# Mutations at the interface between a minibinder and 5-formyltetrahydrofolate cyclo-ligase

## The target and its binding site

The target was 5-formyltetrahydrofolate cyclo-ligase from a member of the Bacillota, possibly one domain of the full protein. This enzyme uses ATP to convert 5-formyltetrahydrofolate into 5,10-methenyltetrahydrofolate.

Target sequence: MELDKKQLRKQLIQMRLAFDDYQKQSHFIIEKLKKDPRFIKSKKIGIYLSYKHEVDTWKLIEEFKTQKEFYVPIVRGKEMYFTLYQDKMIKNKYGIDEPIDKQEINKEFLDLMIVPLVGYDANCYRLGYGGGYYDRYLKDFNAPTIGLAYSFQYIEHYQSEDFDIPLDDIITDKKYEKNVKNC

The binder was a 91-residue minibinder made of a short N-terminal loop and three helices.

Starting binder sequence: HMNDYYFWRRAITLLYEAEFIADEFEDLLEDEEPDFDVVNALLKQGEDVVKALKKMAKKAKEHFDDGEDLLKELEEVAKKIEKLMKKVKKN

This is the structural model for those sequences.
């Protein structure tokens, strides 16, 4: 089971890195998100900063940062927290950009979580990067959770674990979304 | 700060990018008449990814308790690519 997840991560990450249409398909996915009522009415949004052909969140953040507050993940020790996205960033000790003012928001104040993934299944379980960060954070999270995915990241026969937290929805670049249940 | 989410995500992504490059080197070594432009491009990719792997592994060693297996995999794929590059340069 762990070996199967490792093979799936490798395959799907390699497919994502080789995906030439990622900018076009990211735009399509983000336009769907912008029209989603959960996004429209949310003011305080947890979101990831996209990296290496993940569905691109940078333009969404830039477009709406004067109308909405975006909160991005940051780590203290072994725990993930969310802090307000700011234009001014500083490099951490790994050389990774992060906000200068790292004030944690209580998860009860987030209206929506936009969750990164490597793959997903028909029941809105996601294959993550293997660190368990979102599963731990989302355990007591009570607002809507939405994953953004390219349709090729779909896993037909995915074996979720008992501790895995399904997302409420996955928005994809498929025109009709026929193989994803509304969870 | 041993389980930095951004660092973990970037390290996993780099690991599987590097494994793909290693697979491309193995395919190239099976090719009897390789295109020299393809060989040179792949050698450049290999040099770049080995540098990134070594930098990532060094930072992981200093700060990343739960990623001990990840550290080992980063180091192993870097060594594998270096060996493959030497074989390609000999041909």
């Amino acid at each position: 089971m762990e070996l199967d997840k490792k093979q799936l991560r490798k395959q799907l990450i390699q497919m994502r890195l080789a995906f030439d249409d990622y900018q076009k398909q990211s735009h399509f996915i983000i336009e769907k998100l912008k029209k989603d009522p959960r996004f429209i009415k949310s003011k305080k949004i947890g979101i990831y900063l996209s990296y290496k052909h993940e569905v691109d969140t940078w333009k969404l953040i830039e477009e709406f940062k004067t109308q909405k507050e975006f909160y991005v993940p940051i780590v203290r020790g072994k725990e993930m927290y969310f802090t307000l996205y700011q234009d001014k960033m500083i490099k951490n000790k790994y050389g990774i950009d992060e906000p200068i003012d790292k004030q944690e928001i209580n998860k009860e104040f987030l209206d929506l979580m936009i969750v990164p993934l490597v793959g997903y299944d028909a029941n809105c379980y996601r294959l993550g990067y293997g660190g368990g960060y979102y599963d731990r954070y989302l355990k007591d999270f009570n607002a809507p959770t939405i994953g953004l995915a390219y349709s090729f990241q779909y896993i037909e026969h995915y074996q979720s674990e008992d501790f895995d937290i399904p997302l409420d929805d996955i928005i994809t670049d498929k025109k009709y979304e026929k193989n994803v249940k509304n969870c | 700060h041993m389980n930095d989410y951004y660092f973990w995500r970037r390290a996993i992504t780099l690991l599987y990018e590097a494994e793909f490059i290693a697979d491309e080197f193995e395919d190239l070594l099976e090719d009897e008449e390789p295109d020299f432009d393809v060989v040179n491009a792949l050698l450049k990719q290999g040099e770049d990814v080995v540098k990134a792997l070594k930098k990532m592994a060094k930072k992981a060693k200093e700060h990343f308790d739960d990623g001990e297996d990840l550290l080992k995999e980063l180091e192993e794929v870097a060594k594998k690519i270096e060996k493959l590059m030497k074989k390609v340069k000999k041909n």

The site combined several surfaces of the target. Its first helix offered K6, K10, I13, Q14 and L17; a loop carried L49, Y51, K52 and E54; a strand ran through P73 and V75; and a second loop held Y129, G130 and G131. The binder's helix 1 covered much of this area, while its N-terminal loop lay along the strand and helices 2 and 3 added contacts at the edges.

Everything said here about structure and binding comes from computer predictions, not from laboratory measurement. Each round altered the working design, meaning the best design so far, and a change was kept only if it was predicted to bind better.

## Helix 1 along the target's first helix and the Y129 loop

The first round tested F20M. Binder F20, on helix 1, packed against target Q14. Predicted binding improved over the starting design, and F20M was carried forward. M20 kept the contact with Q14. Methionine is flexible and less bulky than phenylalanine, which may have suited this spot, although the contacts alone did not explain the gain.

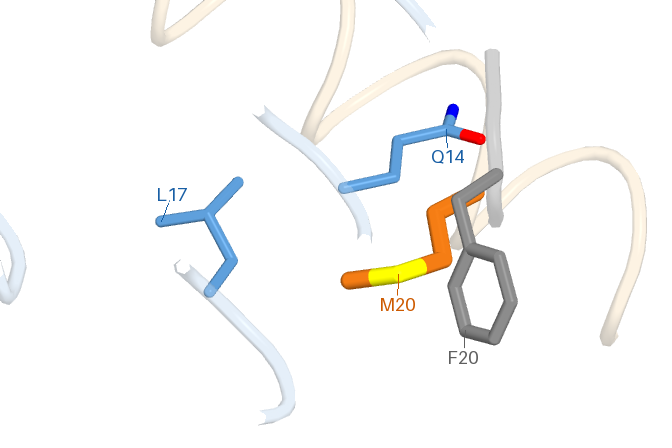
Close-up of F20M, with the old side chain in gray, the new one in orange and the target's Q14 and L17 in blue. The close-ups each come from a single predicted structure, whose polar contacts are dashed; some don't hold up in repeat predictions, and the text doesn't count them.

The next round tested R9Y. Binder R9 formed a salt bridge with target E54, hydrogen-bonded to the backbone of target L49 and packed on target Y129. In terms of binding the target, R9Y presumably left the binder on par with the working design, which stayed unchanged. Y9 kept only the packing on Y129. Contact between two aromatic rings may have offset the lost polar contacts.

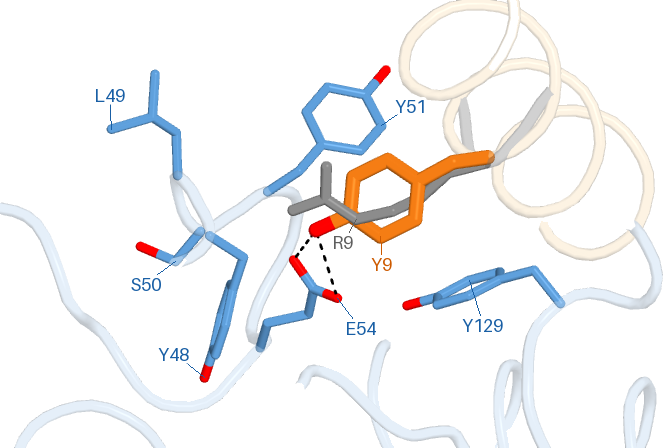
Close-up of R9Y with the target's Y48, L49, S50, Y51, E54 and Y129.

Y16F followed. Binder Y16 packed on target R9, K10 and I13, and its backbone hydrogen-bonded to target Q14. From what the model says, Y16F likely had no effect on binding, and the working design stayed as it was. F16 kept all of these contacts, which suggests that the ring mattered more here than the hydroxyl.

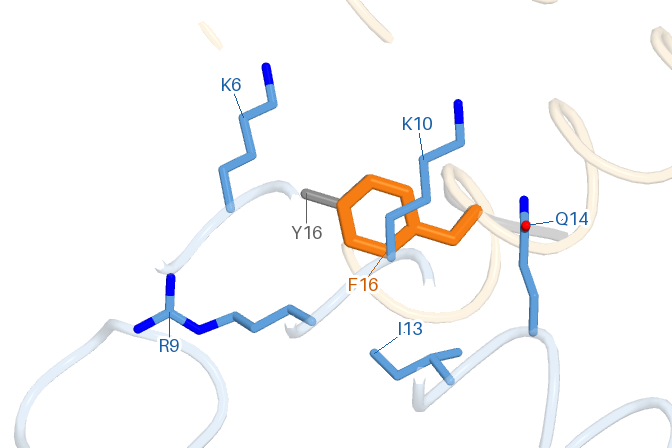
Close-up of Y16F with the target's K6, R9, K10, I13 and Q14.

The next round combined R9K, I12T and E19D. Binder R9 held the contacts described above, I12 packed on target Y129, and E19 formed a salt bridge with target K10. Predicted binding deteriorated versus the working design, and the trio was dropped. K9 kept the bridge to E54 but lost the hydrogen bond to L49, T12 made only marginal contact with I13 and Y129, and D19 still bridged K10. The smaller, more polar T12 may have contributed, but the round could not separate the three mutations.

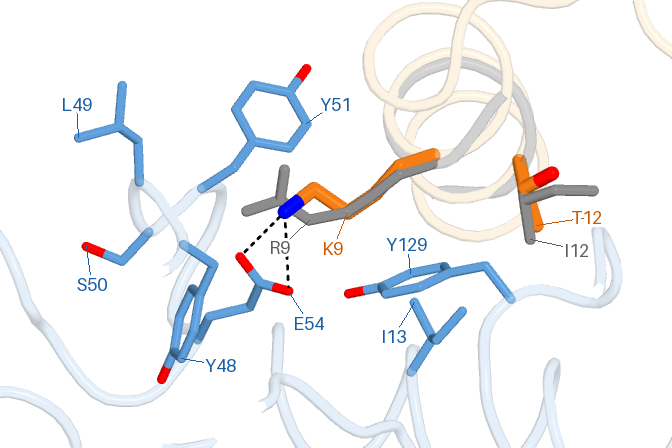
Close-up of R9K and I12T with the target's I13, Y48, L49, S50, Y51, E54 and Y129.

W8H was tested alone. Binder W8 packed on target Y129, G130, G131 and Y133, and its side chain hydrogen-bonded to the backbone of Y129. In terms of binding the target, W8H presumably made the binder no better and no worse than the working design, so W8 remained. H8 kept the hydrogen bond and the packing on Y129 but lost the other three contacts. Histidine is also aromatic and polar, which may explain why it was tolerated.

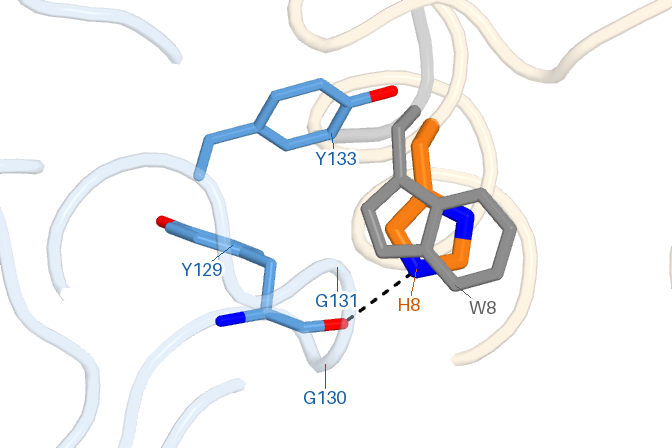
Close-up of W8H with the target's Y129, G130, G131 and Y133.

## Helix 1 facing the Y51–E54 loop

R10N changed a binder residue that packed on target Y51 and I96. From what the model says, R10N likely enhanced binding, and it joined the working design. N10 touched the same two residues with a smaller, uncharged side chain. Nearby, binder R9 gained contact with target Y51, and binder M20 with target L17. These small shifts may have helped, but they did not fully account for the result.

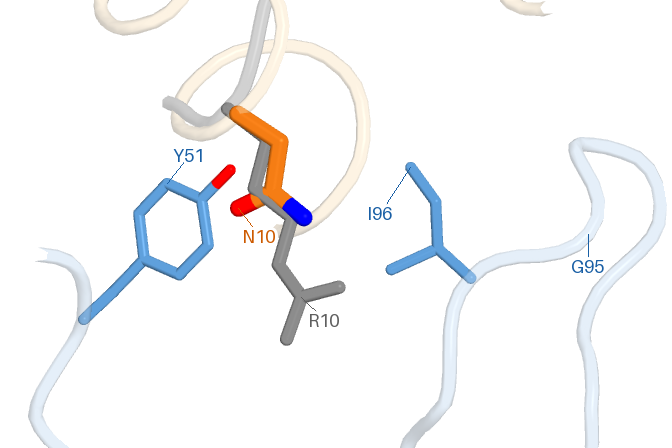
Close-up of R10N with the target's Y51, G95 and I96.

T13I came next. Binder T13 packed on target Y51 and K52. Predicted binding held steady versus the working design, and T13 was kept. I13 added contacts with target L17 and Y129, as expected of a larger, greasier side chain, yet no predicted gain followed.

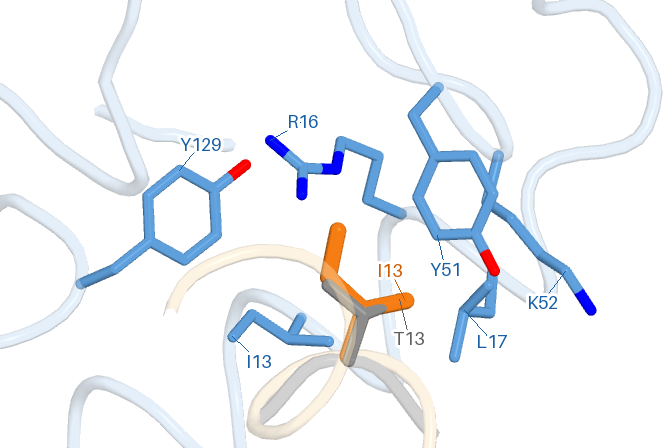
Close-up of T13I with the target's I13, R16, L17, Y51, K52 and Y129.

Another round combined R9E, E17G and E73N. Binder R9 bridged target E54, E17 bridged target K52, and E73, on helix 3, bridged target K6. In terms of binding the target, the trio presumably made the binder far inferior to the working design, and it was rejected. E9 brought a negative charge close to E54, G17 barely reached L17, N73 held no steady contact, and the binder shifted on the surface. Losing three salt bridges at once probably hurt, but no share could be assigned to any one mutation.

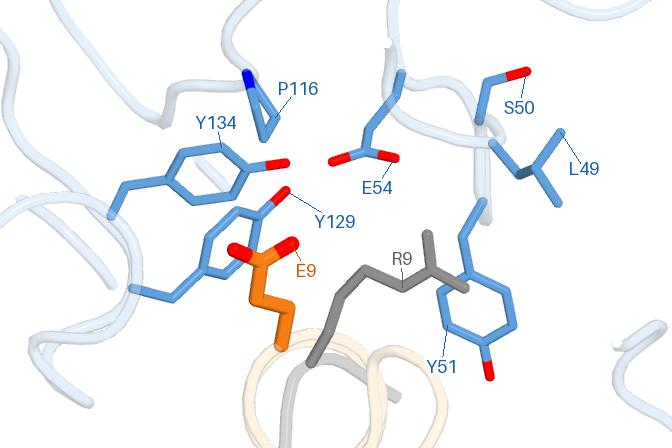
Close-up of R9E with the target's L49, S50, Y51, E54, P116, Y129 and Y134.

## The N-terminal tip and helix 1

H1W changed the first binder residue, which made only slight contact with target K78. From what the model says, H1W likely had no effect on binding, and H1 was retained. W1 packed on target L49 and Y85, while binder D4 lost its contacts with target N92 and Y94. The new aromatic contacts may simply have balanced those losses.

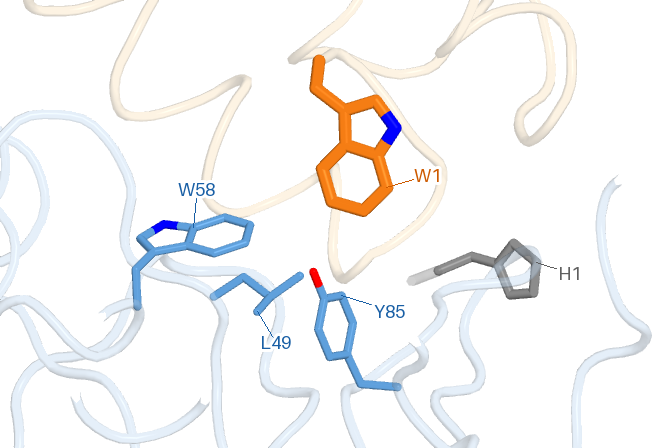
Close-up of H1W, the old binder laid onto the new pose, with the target's L49, W58 and Y85.

The next round combined N10W, T13Y and E73T. Binder N10 packed on target Y51 and I96, T13 on Y51 and K52, and E73 bridged K6. Predicted binding deteriorated sharply versus the working design, and the trio was dropped. The model could not place this binder dependably, so no new contacts could be read. Two bulky aromatics may have been too large for this face of helix 1, but the mutations were not tested separately.

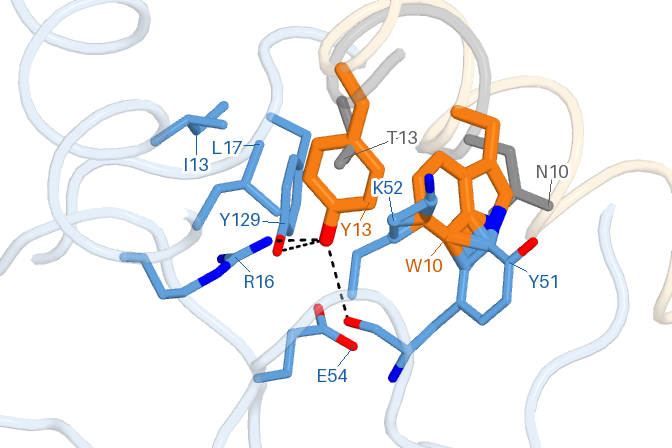
Close-up of T13Y and N10W with the target's I13, R16, L17, Y51, K52, E54 and Y129.

E17K was tested alone. Binder E17 packed on target L17 and formed a salt bridge with target K52. In terms of binding the target, E17K presumably made the binder far inferior to the working design, and E17 stayed. The binder settled in a different arrangement, where K17 touched target T83, L84, I100 and Q103. In the original arrangement, lysine would have put a positive charge near K52, a likely reason for the change.

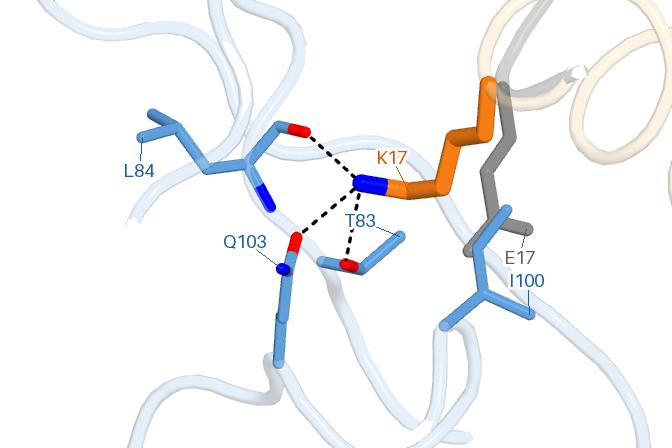
Close-up of E17K, the old binder laid onto the new pose, with the target's T83, L84, I100 and Q103.

The following round combined R9K, T13I and K55I. Binder R9 held target E54, L49, Y51 and Y129, T13 packed on Y51 and K52, and K55, on helix 2, had no steady contact. From what the model says, the trio likely enhanced binding, and all three mutations entered the working design. K9 kept the salt bridge to E54 and the hydrogen bond to the backbone of L49, and also packed on target P116. I13 reached Y51, K52, E54 and Y129, and I55 packed on I96. The added nonpolar contact may have helped, but the gain belonged to the group.

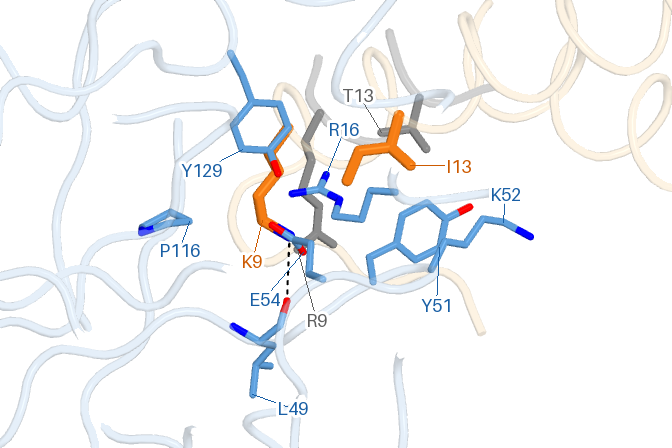
Close-up of R9K and T13I with the target's R16, L49, Y51, K52, E54, P116 and Y129.

## Helix 1, helix 2 and the strand-side loop

F7L changed a binder residue that barely reached target V75. Predicted binding held steady versus the working design, and F7 was kept. L7 made no steady contact, so a weak contact was lost at no evident cost.

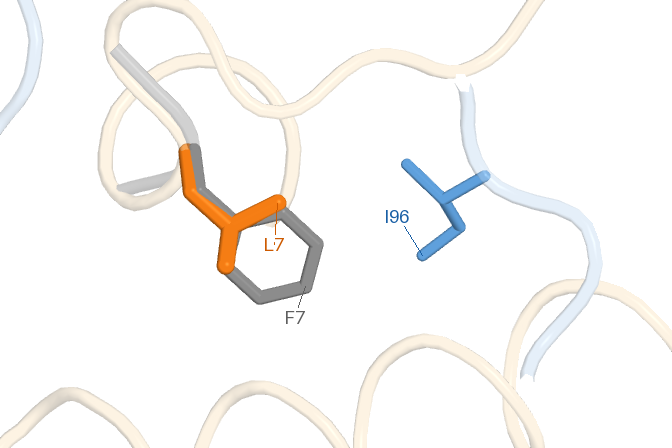
Close-up of F7L with the target's I96.

The next round combined N10L, K59R and E62Q. Binder N10 packed on target Y51, K59 sat at the margin of target I96, and E62 packed on and hydrogen-bonded to target Y94. In terms of binding the target, the trio presumably made the binder inferior to the working design, and it was set aside. L10 still packed on Y51 and R59 gained contact with I96, but Q62 lost Y94 altogether. That loss may have mattered, though the mutations were not separated.

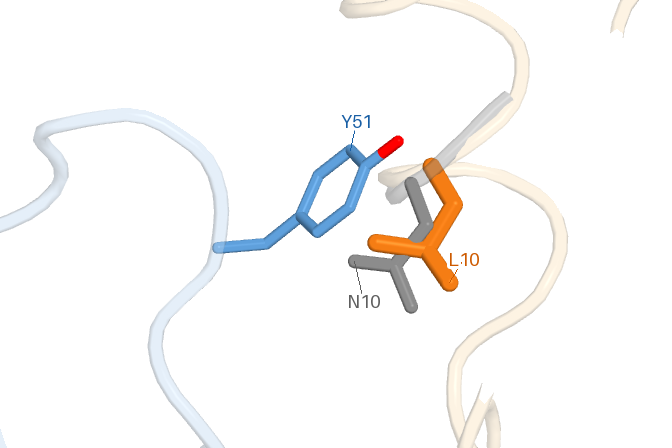
Close-up of N10L with the target's Y51.

D4Y was tested next. The backbone of binder D4 paired with that of target D97, while its acidic side chain lay close to target E98. From what the model says, D4Y likely had no effect on binding, and D4 remained. Y4 kept the backbone pairing, packed on target I74, E98, P99 and K102, and hydrogen-bonded to K102. The contacts did not explain why these additions brought no predicted benefit.

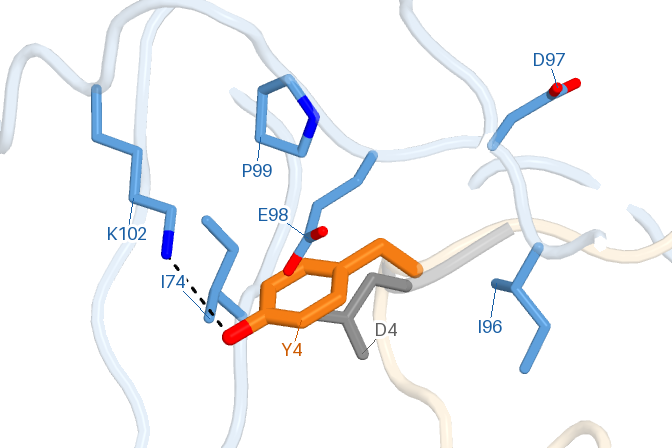
Close-up of D4Y with the target's I74, I96, D97, E98, P99 and K102.

K9Q returned to position 9. Binder K9 bridged target E54, hydrogen-bonded to the backbone of target L49 and packed on P116 and Y129. Predicted binding deteriorated versus the working design, and K9 stayed. Q9 kept a hydrogen bond to E54 and the packing on Y129 but lost the rest. Uncharged glutamine cannot form a salt bridge. Because R9Y had also lost the bridge without a predicted penalty, the missing aromatic ring may matter too.

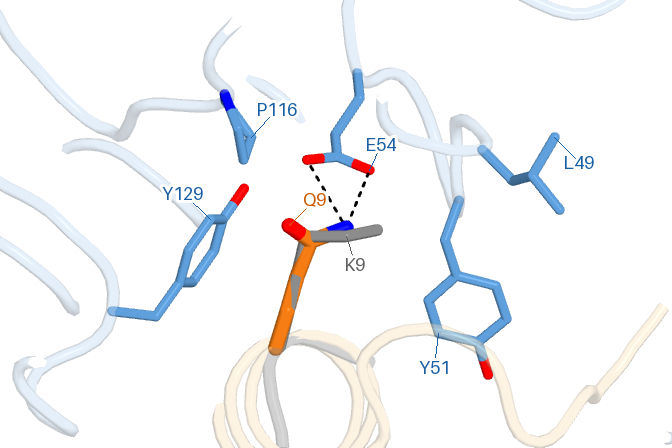
Close-up of K9Q with the target's L49, Y51, E54, P116 and Y129.

E19W changed the binder residue that bridged target K10. In terms of binding the target, E19W presumably made the binder far inferior to the working design, and E19 was retained. W19 barely touched K10 and Q14, and the binder shifted. Replacing an acid with a large, uncharged side chain beside a lysine probably cost a favorable charge pairing.

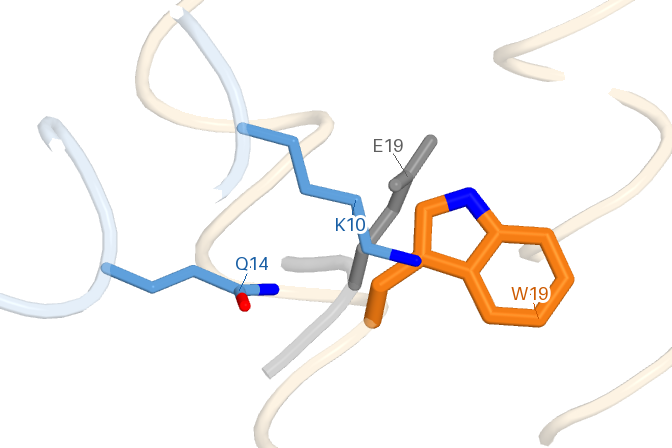
Close-up of E19W with the target's K10 and Q14.

The next round combined H1S, A52E and I81V. Binder H1 hydrogen-bonded to target K91, while A52 and I81 had no steady contacts. From what the model says, the trio likely had no effect on binding, and none of it was adopted. S1 lost its contact, binder E52 formed a salt bridge with target K52, and V81 remained without contact. The new charge pairing may have offset the loss at position 1.

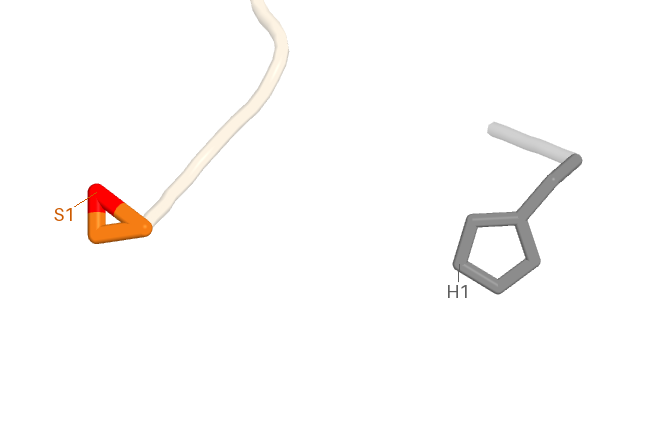
Close-up of H1S, the old binder laid onto the new pose, with no target residue close enough to be drawn.

## The final complex

The best design overall carried R9K, R10N, T13I, F20M and K55I. It was predicted to bind far better than the starting design.

Final binder sequence: HMNDYYFWKNAIILLYEAEMIADEFEDLLEDEEPDFDVVNALLKQGEDVVKALKIMAKKAKEHFDDGEDLLKELEEVAKKIEKLMKKVKKN

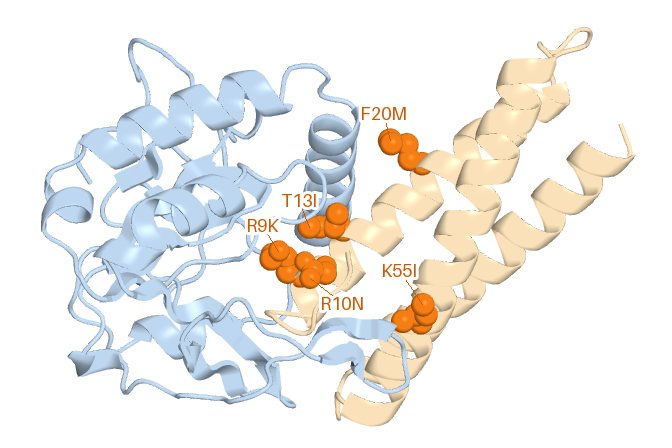
The whole final complex, with the target in pale blue, the binder in pale orange and the side chains that differ from the start as orange spheres.

## What this target wants from a binder

The predictions favor a helix 1 that matches the target's charges. An acid at binder position 17 suits target K52, and lysine there was predicted to be very harmful. An acid at position 19 suits target K10, where tryptophan fared very badly. At position 9, lysine served well in the final design by reaching E54, L49 and Y129. Glutamine was worse there, while tyrosine was tolerated in an earlier design.

Aromatic side chains suit positions 8 and 16, next to target Y129 and the K10–I13 stretch. Histidine could replace W8, and phenylalanine could replace Y16. Methionine was favored over phenylalanine at position 20. At position 10, a small polar asparagine was favored over arginine, and leucine or tryptophan appeared only in groups that fared worse. Isoleucine at position 13 was neutral alone and part of a favorable trio, so its own value is uncertain, as is that of I55.

Positions 1, 4 and 7 looked forgiving, so extra contacts there are no promise of tighter predicted binding. Keeping E62 near target Y94 and E73 near target K6 seems prudent, but both were changed only alongside other residues. The clearest things to avoid are a positive charge at position 17 and a bulky, uncharged residue at position 19.